The residue to watch at this site is a glutamate. It sits near the end of a target helix, and several binder side chains crowd around it: two tyrosines, an isoleucine and an arginine. It is charged, it can accept hydrogen bonds, and it has a histidine next door. The target is D,D-heptose 1,7-bisphosphate phosphatase from Mycobacterium, possibly one domain of it, and the binder is a 71-residue minibinder. Every structure and every effect described here is computed: the effects rest on how a structure prediction model scores the interface, and nothing has been measured.

Target sequence: MDLRNVRTVFLDRDGTINVKAAEGEYIRSPEELVLLPGAATAIAALNAAGLRTVLVTNQRWLSEPSSDSTYFVAIQDRLSQLLAAQGAHLDAAYHCPHAANSCDCRKPLGGMLIRAAVEHGFDVAESVMIGDSDADVQAGRAAGAMTVLLRAGGADNADFVVADLAAAVRLILA

Starting binder: MKVTIEIDPRGNVSYEDPDGHLTVLYAGDAARLEAAIRILERYSDRLSERSRRRLAALRRRLRELRERERR

The predicted pose of the binder on its target:
Amino acid sequence: MDLRNVRTVFLDRDGTINVKAAEGEYIRSPEELVLLPGAATAIAALNAAGLRTVLVTNQRWLSEPSSDSTYFVAIQDRLSQLLAAQGAHLDAAYHCPHAANSCDCRKPLGGMLIRAAVEHGFDVAESVMIGDSDADVQAGRAAGAMTVLLRAGGADNADFVVADLAAAVRLILA
Amino acid sequence: MKVTIEIDPRGNVSYEDPDGHLTVLYAGDAARLEAAIRILERYSDRLSERSRRRLAALRRRLRELRERERR
Repeated sequence: MDLRNVRTVFLDRDGTINVKAAEGEYIRSPEELVLLPGAATAIAALNAAGLRTVLVTNQRWLSEPSSDSTYFVAIQDRLSQLLAAQGAHLDAAYHCPHAANSCDCRKPLGGMLIRAAVEHGFDVAESVMIGDSDADVQAGRAAGAMTVLLRAGGADNADFVVADLAAAVRLILA
Repeated sequence: MKVTIEIDPRGNVSYEDPDGHLTVLYAGDAARLEAAIRILERYSDRLSERSRRRLAALRRRLRELRERERR
């Protein structure tokens, strides 16, 4: 594994950048979004190193009839404001709004990563997917990205396992 | 069939394809705005008249940002 060739960092949102909702719940409004300690500083370090930062997130609750894309945009706007307050930014955000088993983009499938690579014009092999779940690792592997799992201990198929986003970023920038 | 473009007051761009996939591009400086415009130009033959006007507005914004950066 050679992280020195990484030019793009894919980031999961919930549980990687912000505190995730309780099991079975979703963050549905900007007011619910709370950054994890150290996340903004880690992203700022990626920005300073010139790496592209692309968020990829499953948001199945947006398949509900009462929801629409403006809810996702509002949450992402709040995230951008919270990051900017600490000198950090993202370059793009992709989401999967679909119910389970109804698309090719919902993680563990790699569709969001592949779409980002095509649209932004980069080689997915020069990217790394960072997330806190097995679905993130499998999405990265399916797309051909290197993988970093944020977890204390345990067996997995990730290329690297570290405790948090700050550790992942130190690993990438070493 | 049509891709729709929205621009927020900070100049960030969202676009939605006909299948409902929404993407946010954070275009906070001239280089990132230029990259966003290149992506949107992939869809230029599928833009509504309103979205074409929004893309033109993004091009004007890019010129303005580059002029400010040269000061």

That glutamate is the target's Glu119. Beside it lies a target strand, Ala92 to Cys96, and the binder's third strand runs along it: the backbones of the binder's Val24 and Tyr26 hydrogen-bond with those of the target's Ala93 and Asp91, and Leu22 bonds to His95. On the far side, the target's Phe72, Val73 and Asp77 line a helix. The binder's first helix reaches over to Glu119 and His120. All edits are in the binder, and each is made on the baseline, the best design up to that point.

### Step 1: tyrosine 26 to alanine

The edit takes tyrosine 26, in the loop after the binder's third strand, to alanine. It brings a large predicted loss, and the baseline stays as it is. In the baseline Tyr26 hydrogen-bonds to the target's Gln76, lies against Ser80, Leu90, Asp91, Ala92 and Ala93, and pairs its backbone with that of Asp91. For the variant the model finds no docking it trusts, so there are no new contacts to read. A likely reason is size: alanine is too small to cover what the tyrosine covers.

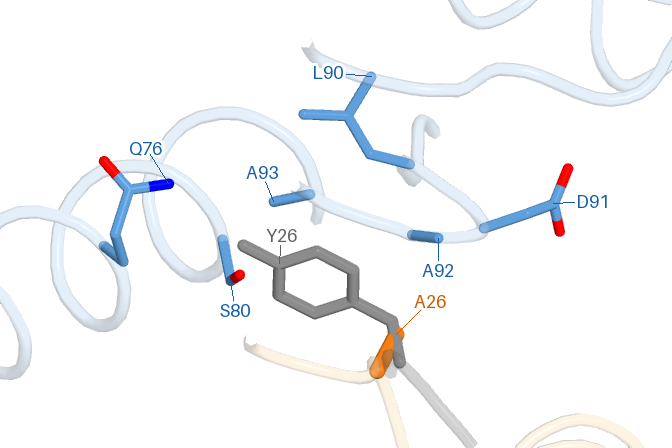
Binder tyrosine 26 to alanine, with the old side chain in gray, the new one in orange, and the target's Gln76, Ser80, Leu90, Asp91, Ala92 and Ala93 in blue. The close-ups each come from a single predicted structure, whose polar contacts are dashed; only those that persist from model to model count as bonds in the text.

### Step 2: tyrosine 15 to phenylalanine, glycine 20 to leucine

Two edits come together here: tyrosine 15 to phenylalanine on the second strand, and glycine 20 to leucine at the start of the third. The pair is predicted to bind far worse, and the baseline is kept. Tyr15 had a hydrogen bond to the target's Glu119, while Gly20 only just reached Pro97. Phenylalanine has no hydroxyl, so that hydrogen bond cannot form, and leucine puts bulk where there was none. Either could contribute, but the model settles on no reliable pose, and this step alone cannot divide the blame.

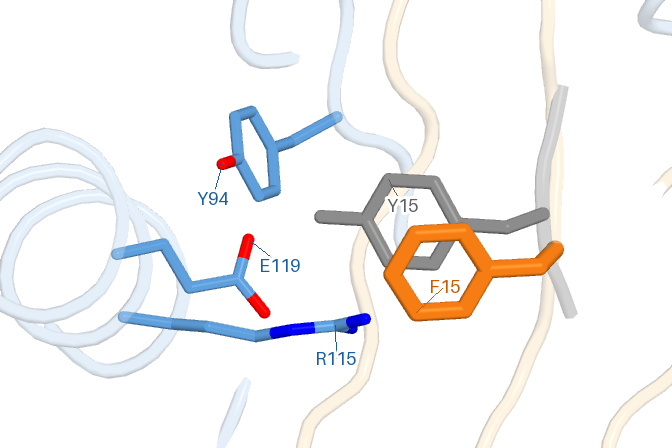
Binder tyrosine 15 to phenylalanine, laid onto the earlier design's pose, with the target's Tyr94, Arg115 and Glu119.

### Step 3: tyrosine 43 to phenylalanine

Tyrosine 43, on the binder's first helix, becomes phenylalanine. The predicted loss is large, and the edit is not carried forward. Tyr43 is another of the residues that hydrogen-bond to the target's Glu119. The edit keeps the aromatic ring and removes only the hydroxyl, so the lost hydrogen bond is the natural suspect. It remains a suspicion, because the variant has no dependable docked structure to compare.

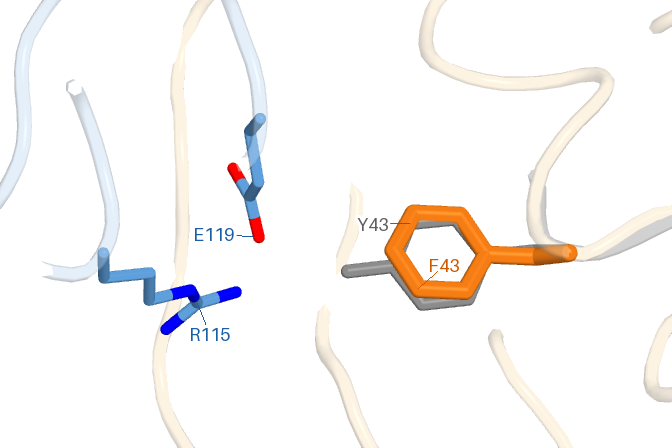
Binder tyrosine 43 to phenylalanine, with the target's Arg115 and Glu119.

### Step 4: tyrosine 15 to phenylalanine

Now tyrosine 15 to phenylalanine is tried by itself. The variant is predicted to bind worse, a plain loss rather than a large one, and the baseline stands. This time the pose holds. The hydrogen bond to the target's Glu119 is gone, and Phe15 makes only slight contact with that residue. The missing hydroxyl probably explains the drop, since a bare ring offers a carboxylate little. The comparison also informs step 2: the pair does worse than this single edit, which suggests that leucine 20 adds to the harm there.

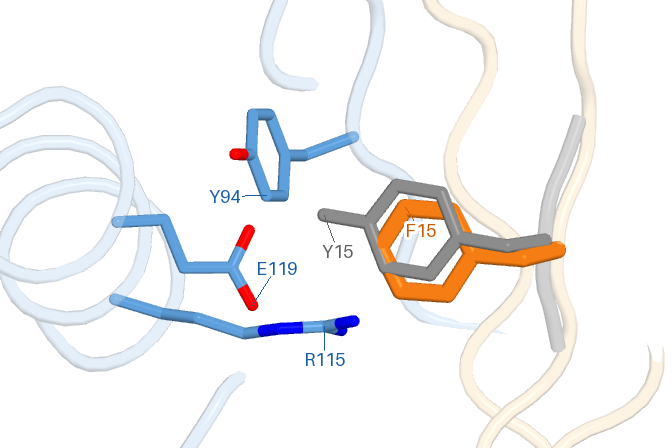
Binder tyrosine 15 to phenylalanine, with the target's Tyr94, Arg115 and Glu119.

### Step 5: tyrosine 15 to phenylalanine, arginine 32 to histidine

The same phenylalanine returns, joined by arginine 32 to histidine on the first helix. Together they give a plain predicted loss, and the baseline is unchanged. Arg32 rests against the target's His89 in the baseline; no trustworthy pose shows what His32 would do instead. Phenylalanine 15 alone already costs about this much, so the histidine has no clear effect of its own that can be read here, good or bad.

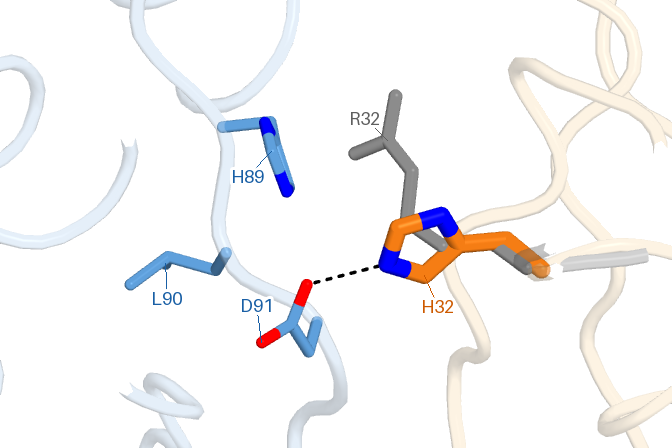
Binder arginine 32 to histidine, with the target's His89, Leu90 and Asp91.

### Step 6: isoleucine 39 to threonine

Isoleucine 39, in the middle of the first helix, becomes threonine. This is a large predicted loss, and the edit is dropped. Ile39 lies against the target's Glu119 and His120. Threonine is similar in shape but swaps part of the greasy surface for a hydroxyl, so the loss of hydrophobic character may be what matters. The model gives no firm pose for the variant, so its contacts cannot test the idea.

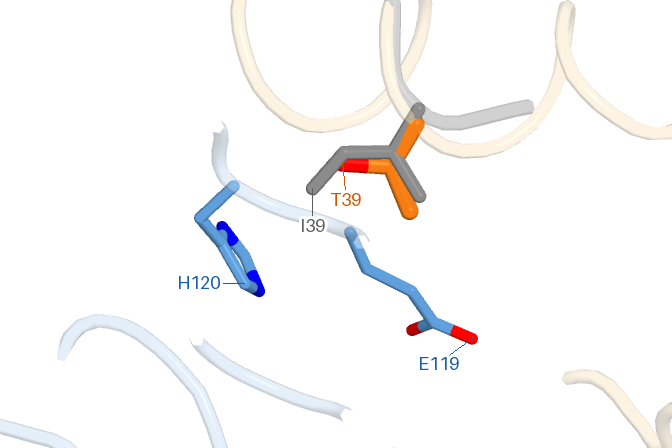
Binder isoleucine 39 to threonine, with the target's Glu119 and His120.

### Step 7: leucine 25 to lysine

Leucine 25, near the end of the third strand, becomes lysine. The variant is predicted to bind far worse, and the baseline remains. Leu25 has only light contact with the target's Asp91, Ala92 and His120, so the contacts do not explain so large an effect. A positive charge near Asp91 might even look attractive on paper. One possibility is that a charged chain is poorly placed where a greasy one sat, but without a settled pose that stays a guess.

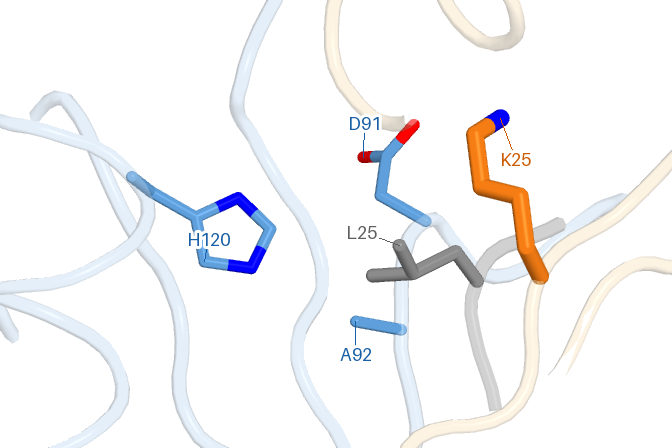
Binder leucine 25 to lysine, laid onto the earlier design's pose, with the target's Asp91, Ala92 and His120.

### Step 8: tyrosine 43 to valine

Position 43 comes up again, this time with tyrosine to valine. The predicted loss is large, as it was with phenylalanine, and the edit is left behind. Valine removes both the ring and the hydroxyl that bonds to the target's Glu119. Because keeping the ring did not rescue step 3, the hydroxyl still looks like the important part. Here too, the model offers no pose worth reading.

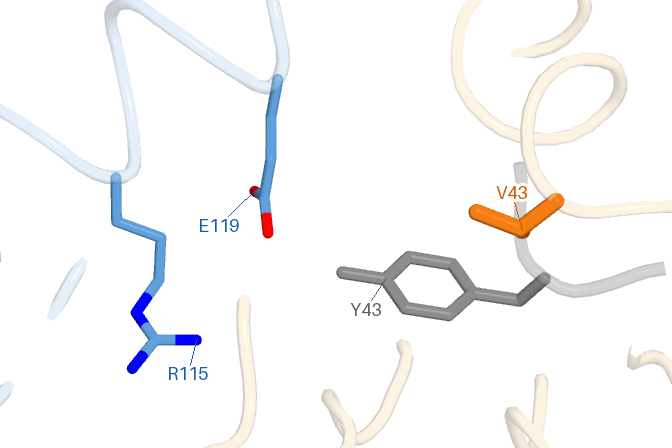
Binder tyrosine 43 to valine, with the target's Arg115 and Glu119.

### Step 9: valine 24 to tyrosine, alanine 35 to glutamate

Two edits arrive together: valine 24 to tyrosine on the third strand, and alanine 35 to glutamate on the first helix. The result is a predicted gain, and the pair becomes the new baseline. Tyr24 keeps the backbone pairing with the target's Ala93 and now lies over Ala92 and Ala93. Glu35, where alanine had no steady contact, forms a salt bridge with the target's Arg52 and a hydrogen bond to His120. Opposite charges and a broader aromatic surface both make sense as reasons, but no variant separates them, so the credit is shared. There is a price: Leu22 gives up its contacts with the target's Phe72 and Val73.

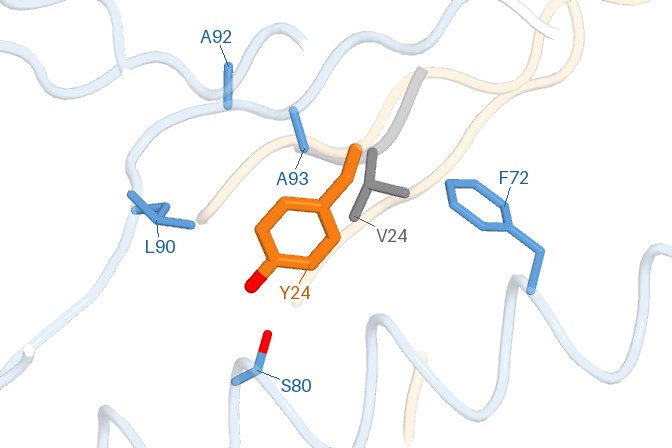
Binder valine 24 to tyrosine, with the target's Phe72, Ser80, Leu90, Ala92 and Ala93.

### Step 10: threonine 23 to isoleucine

Threonine 23, in the third strand beside the new tyrosine, becomes isoleucine. The design is predicted to bind better, and the edit is carried forward. Thr23 touched the target's Tyr94 and hydrogen-bonded to Arg115. Ile23 loses that hydrogen bond but lies against both residues. A greasier side chain probably suits the ring of Tyr94. Around it, Leu22 regains the target's Phe72, and Tyr43 shifts its hydrogen bond from Glu119 to Arg115.

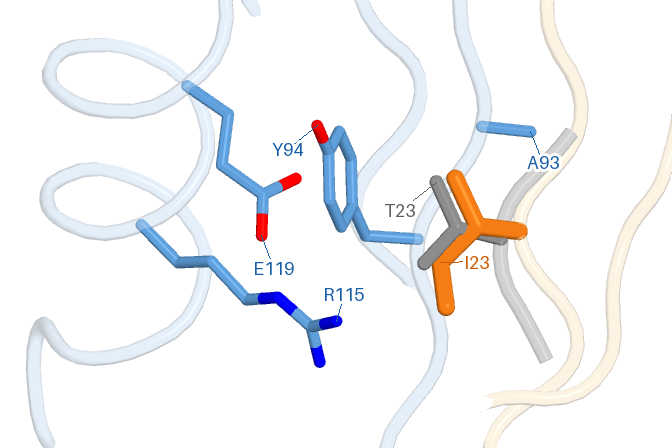
Binder threonine 23 to isoleucine, with the target's Ala93, Tyr94, Arg115 and Glu119.

### Step 11: isoleucine 39 to arginine

On the new baseline, isoleucine 39 becomes arginine. The loss is again predicted to be large, and the baseline does not move. Ile39 still sits against the target's Glu119 and His120. Arginine could in principle pair with the glutamate's charge, yet the variant yields no convincing pose. With threonine also failing here, the shared feature is the loss of a purely hydrophobic side chain, and that is the simplest inference.

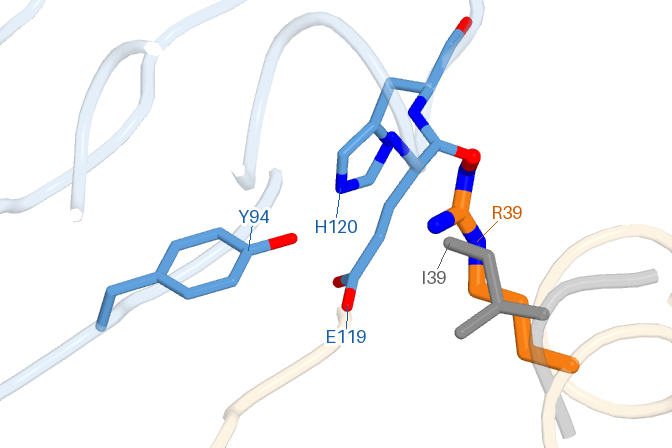
Binder isoleucine 39 to arginine, with the target's Tyr94, Glu119 and His120.

### Step 12: tyrosine 15 to lysine, leucine 25 to histidine

Tyrosine 15 becomes lysine and leucine 25 becomes histidine. The pair is predicted to bind far worse, so neither edit is kept. The pose survives, and Lys15 gains a salt bridge with the target's Glu119, but it also brings its positive charge close to Arg115. That repulsion may offset the attraction. His25 has only faint contacts, much as Leu25 did, with Tyr94 added. The contacts do not account for the size of the drop, and the two edits cannot be told apart.

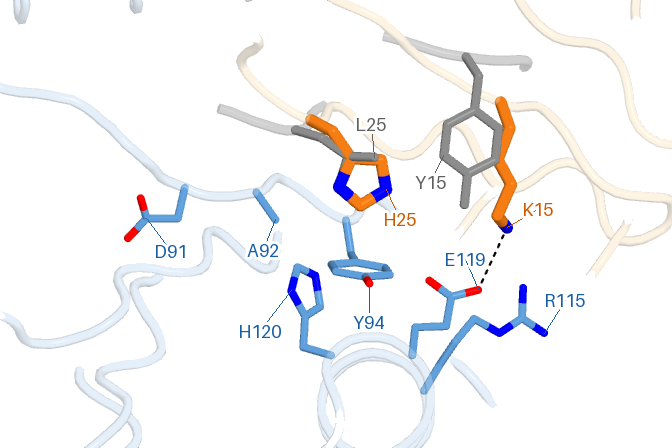
Binder leucine 25 to histidine and tyrosine 15 to lysine, with the target's Asp91, Ala92, Tyr94, Arg115, Glu119 and His120.

### Step 13: arginine 42 to lysine

Arginine 42, next to Tyr43 on the first helix, becomes lysine. The predicted effect is neutral, and the baseline stays. Arg42 lies along the target's Glu119, whereas Lys42 scarcely meets it. Both carry a positive charge, which may be why the swap matters so little. Tyr43 also loses its hydrogen bond to the target's Arg115, with no visible penalty.

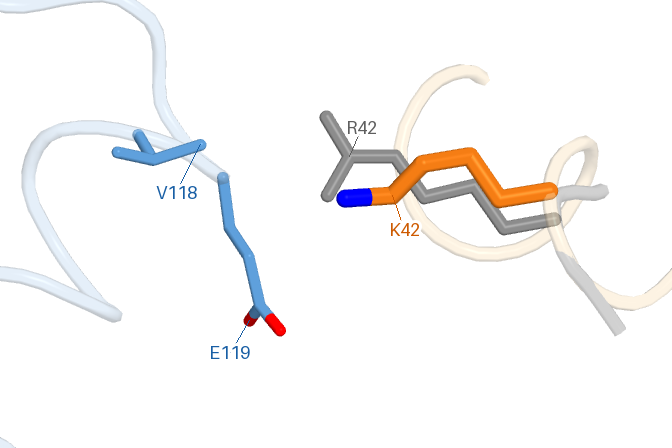
Binder arginine 42 to lysine, with the target's Val118 and Glu119.

### Step 14: aspartate 8 to serine

Aspartate 8, on the first strand, becomes serine. This is a predicted gain, and the serine design becomes the baseline. Asp8 sat close to the target's Asp77, one negative charge facing another. Ser8 hydrogen-bonds to Asp77 instead, so relief from repulsion is the likely reason. Nearby, the binder's Arg10 now touches Asp77 and bonds to it through its backbone, and Asn12 hydrogen-bonds to the target's Ser80. Some contacts elsewhere disappear, including that of Ile23 with Arg115.

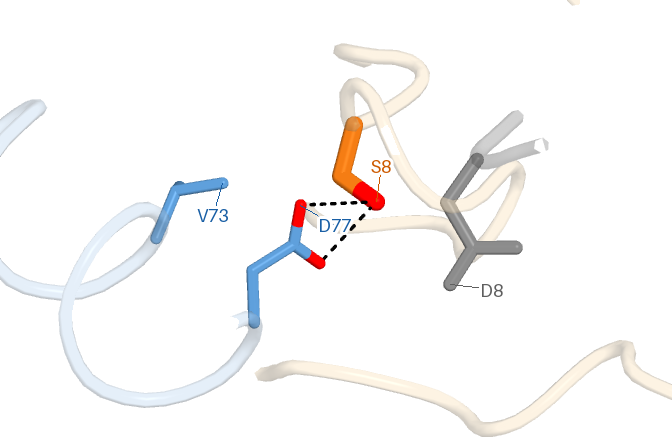
Binder aspartate 8 to serine, with the target's Val73 and Asp77.

### Step 15: glycine 28 to tyrosine

Glycine 28, in the loop beyond Tyr26, becomes tyrosine. The outcome is level with the baseline, which therefore stays. Glycine has no steady contact with the target; Tyr28 lies against His89 and hydrogen-bonds to it. An added contact does not guarantee a better prediction. Asn12's hydrogen bond to the target's Ser80 and Leu25's contact with Ala92 go missing at the same time, which may cancel the benefit.

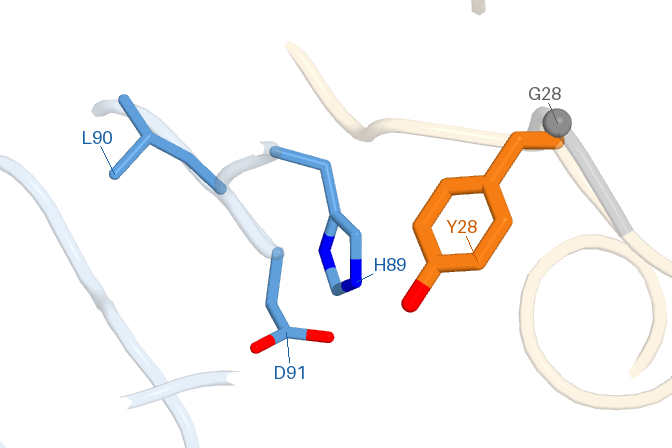
Binder glycine 28 to tyrosine, with the target's His89, Leu90 and Asp91.

### Step 16: tyrosine 26 to alanine

The edit from step 1 returns on the current baseline: tyrosine 26 to alanine. Once more the predicted loss is large, and the tyrosine stays. Now there is a pose to inspect. Ala26 keeps the backbone pairing with the target's Asp91 and still touches that residue, but contact with His89 is lost. The backbone bond is evidently not enough by itself, and the missing aromatic bulk remains the best inference. Leu22 also loses its contact with the target's Leu62.

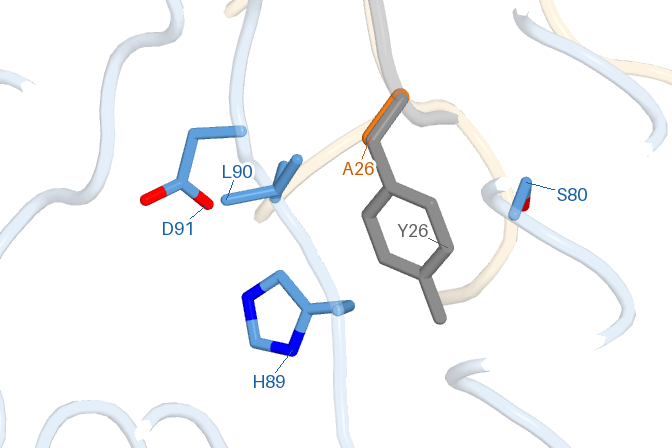
Binder tyrosine 26 to alanine, with the target's Ser80, His89, Leu90 and Asp91.

### Step 17: leucine 22 to tyrosine, glycine 28 to tyrosine

Leucine 22 on the third strand becomes tyrosine, together with the glycine 28 to tyrosine edit of step 15. The pair is predicted to bind far worse, and the baseline holds. Leu22 sits against the target's Leu62, Phe72 and His95. Tyr22 keeps a backbone pairing with His95 and gains Pro97, but loses Leu62 and Phe72. Tyrosine 28 alone is neutral on this same baseline, so position 22 is the likelier culprit, perhaps because a larger, more polar side chain suits that greasy patch poorly. In this pair, Tyr28 makes no steady contact.

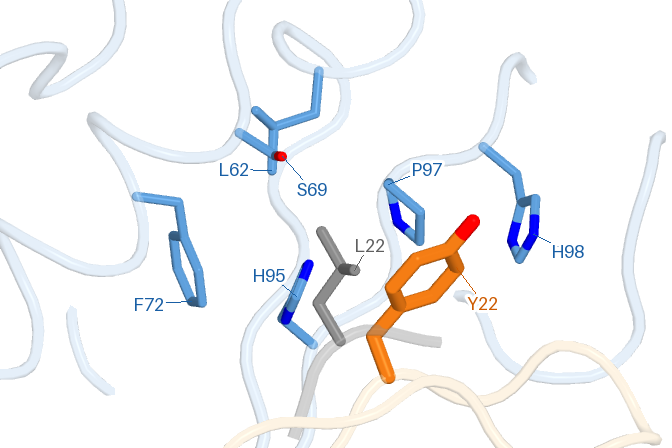
Binder leucine 22 to tyrosine, with the target's Leu62, Ser69, Phe72, His95, Pro97 and His98.

### Step 18: tyrosine 43 to asparagine

Tyrosine 43 becomes asparagine. The variant is predicted to bind worse, a plain loss, and the edit is not adopted. Tyr43 hydrogen-bonds to the target's Glu119 in this baseline; Asn43 has no steady contact with the target at all. Asparagine is polar, but it is shorter, and probably cannot replace the tyrosine's reach.

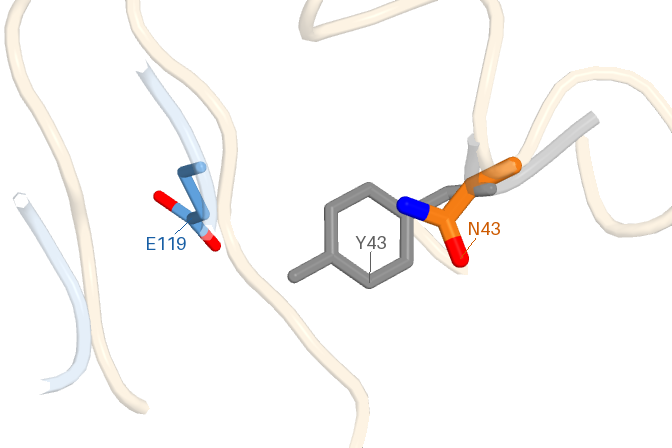
Binder tyrosine 43 to asparagine, with the target's Glu119.

### The design that comes out ahead

The best design is the baseline set at step 14. It carries four edits: aspartate 8 to serine, threonine 23 to isoleucine, valine 24 to tyrosine and alanine 35 to glutamate. Against the starting binder, the predicted gain is large, and the model is confident of the interface.

Final binder: MKVTIEISPRGNVSYEDPDGHLIYLYAGDAARLEEAIRILERYSDRLSERSRRRLAALRRRLRELRERERR

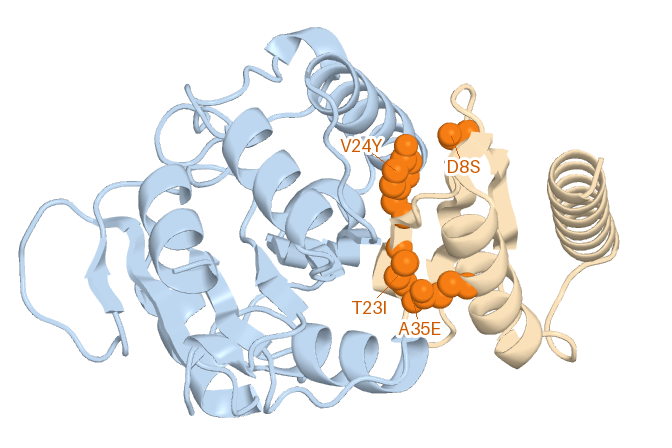
The whole final complex, with the target in pale blue, the binder in pale orange, and the side chains that differ from the start as orange spheres.

### What this target wants from a binder

The predictions favor a binder strand laid along the target's Ala92 to Cys96 strand, with side chains matched to what lies on either side. Position 22 seems to want a compact greasy residue for Leu62 and Phe72, though its one test came with a second edit. Position 23 favors isoleucine over threonine, against Tyr94. Position 26 needs the bulk of tyrosine; alanine fails on two baselines. Leucine looks best kept at 25, for reasons the contacts leave unclear.

Around Glu119, the predictions favor tyrosine at 43, where phenylalanine, valine and asparagine all lose, and tyrosine at 15, where phenylalanine alone loses. Position 39 wants a hydrophobic residue, since threonine and arginine both fail. Position 42 tolerates arginine or lysine.

Near Asp77, avoid a negative charge at position 8; a small polar serine is favored. Tyrosine 24 and glutamate 35 are worth keeping as a pair, with their separate shares unknown. Finally, new contacts are not a goal in themselves: tyrosine 28 gains some and changes nothing.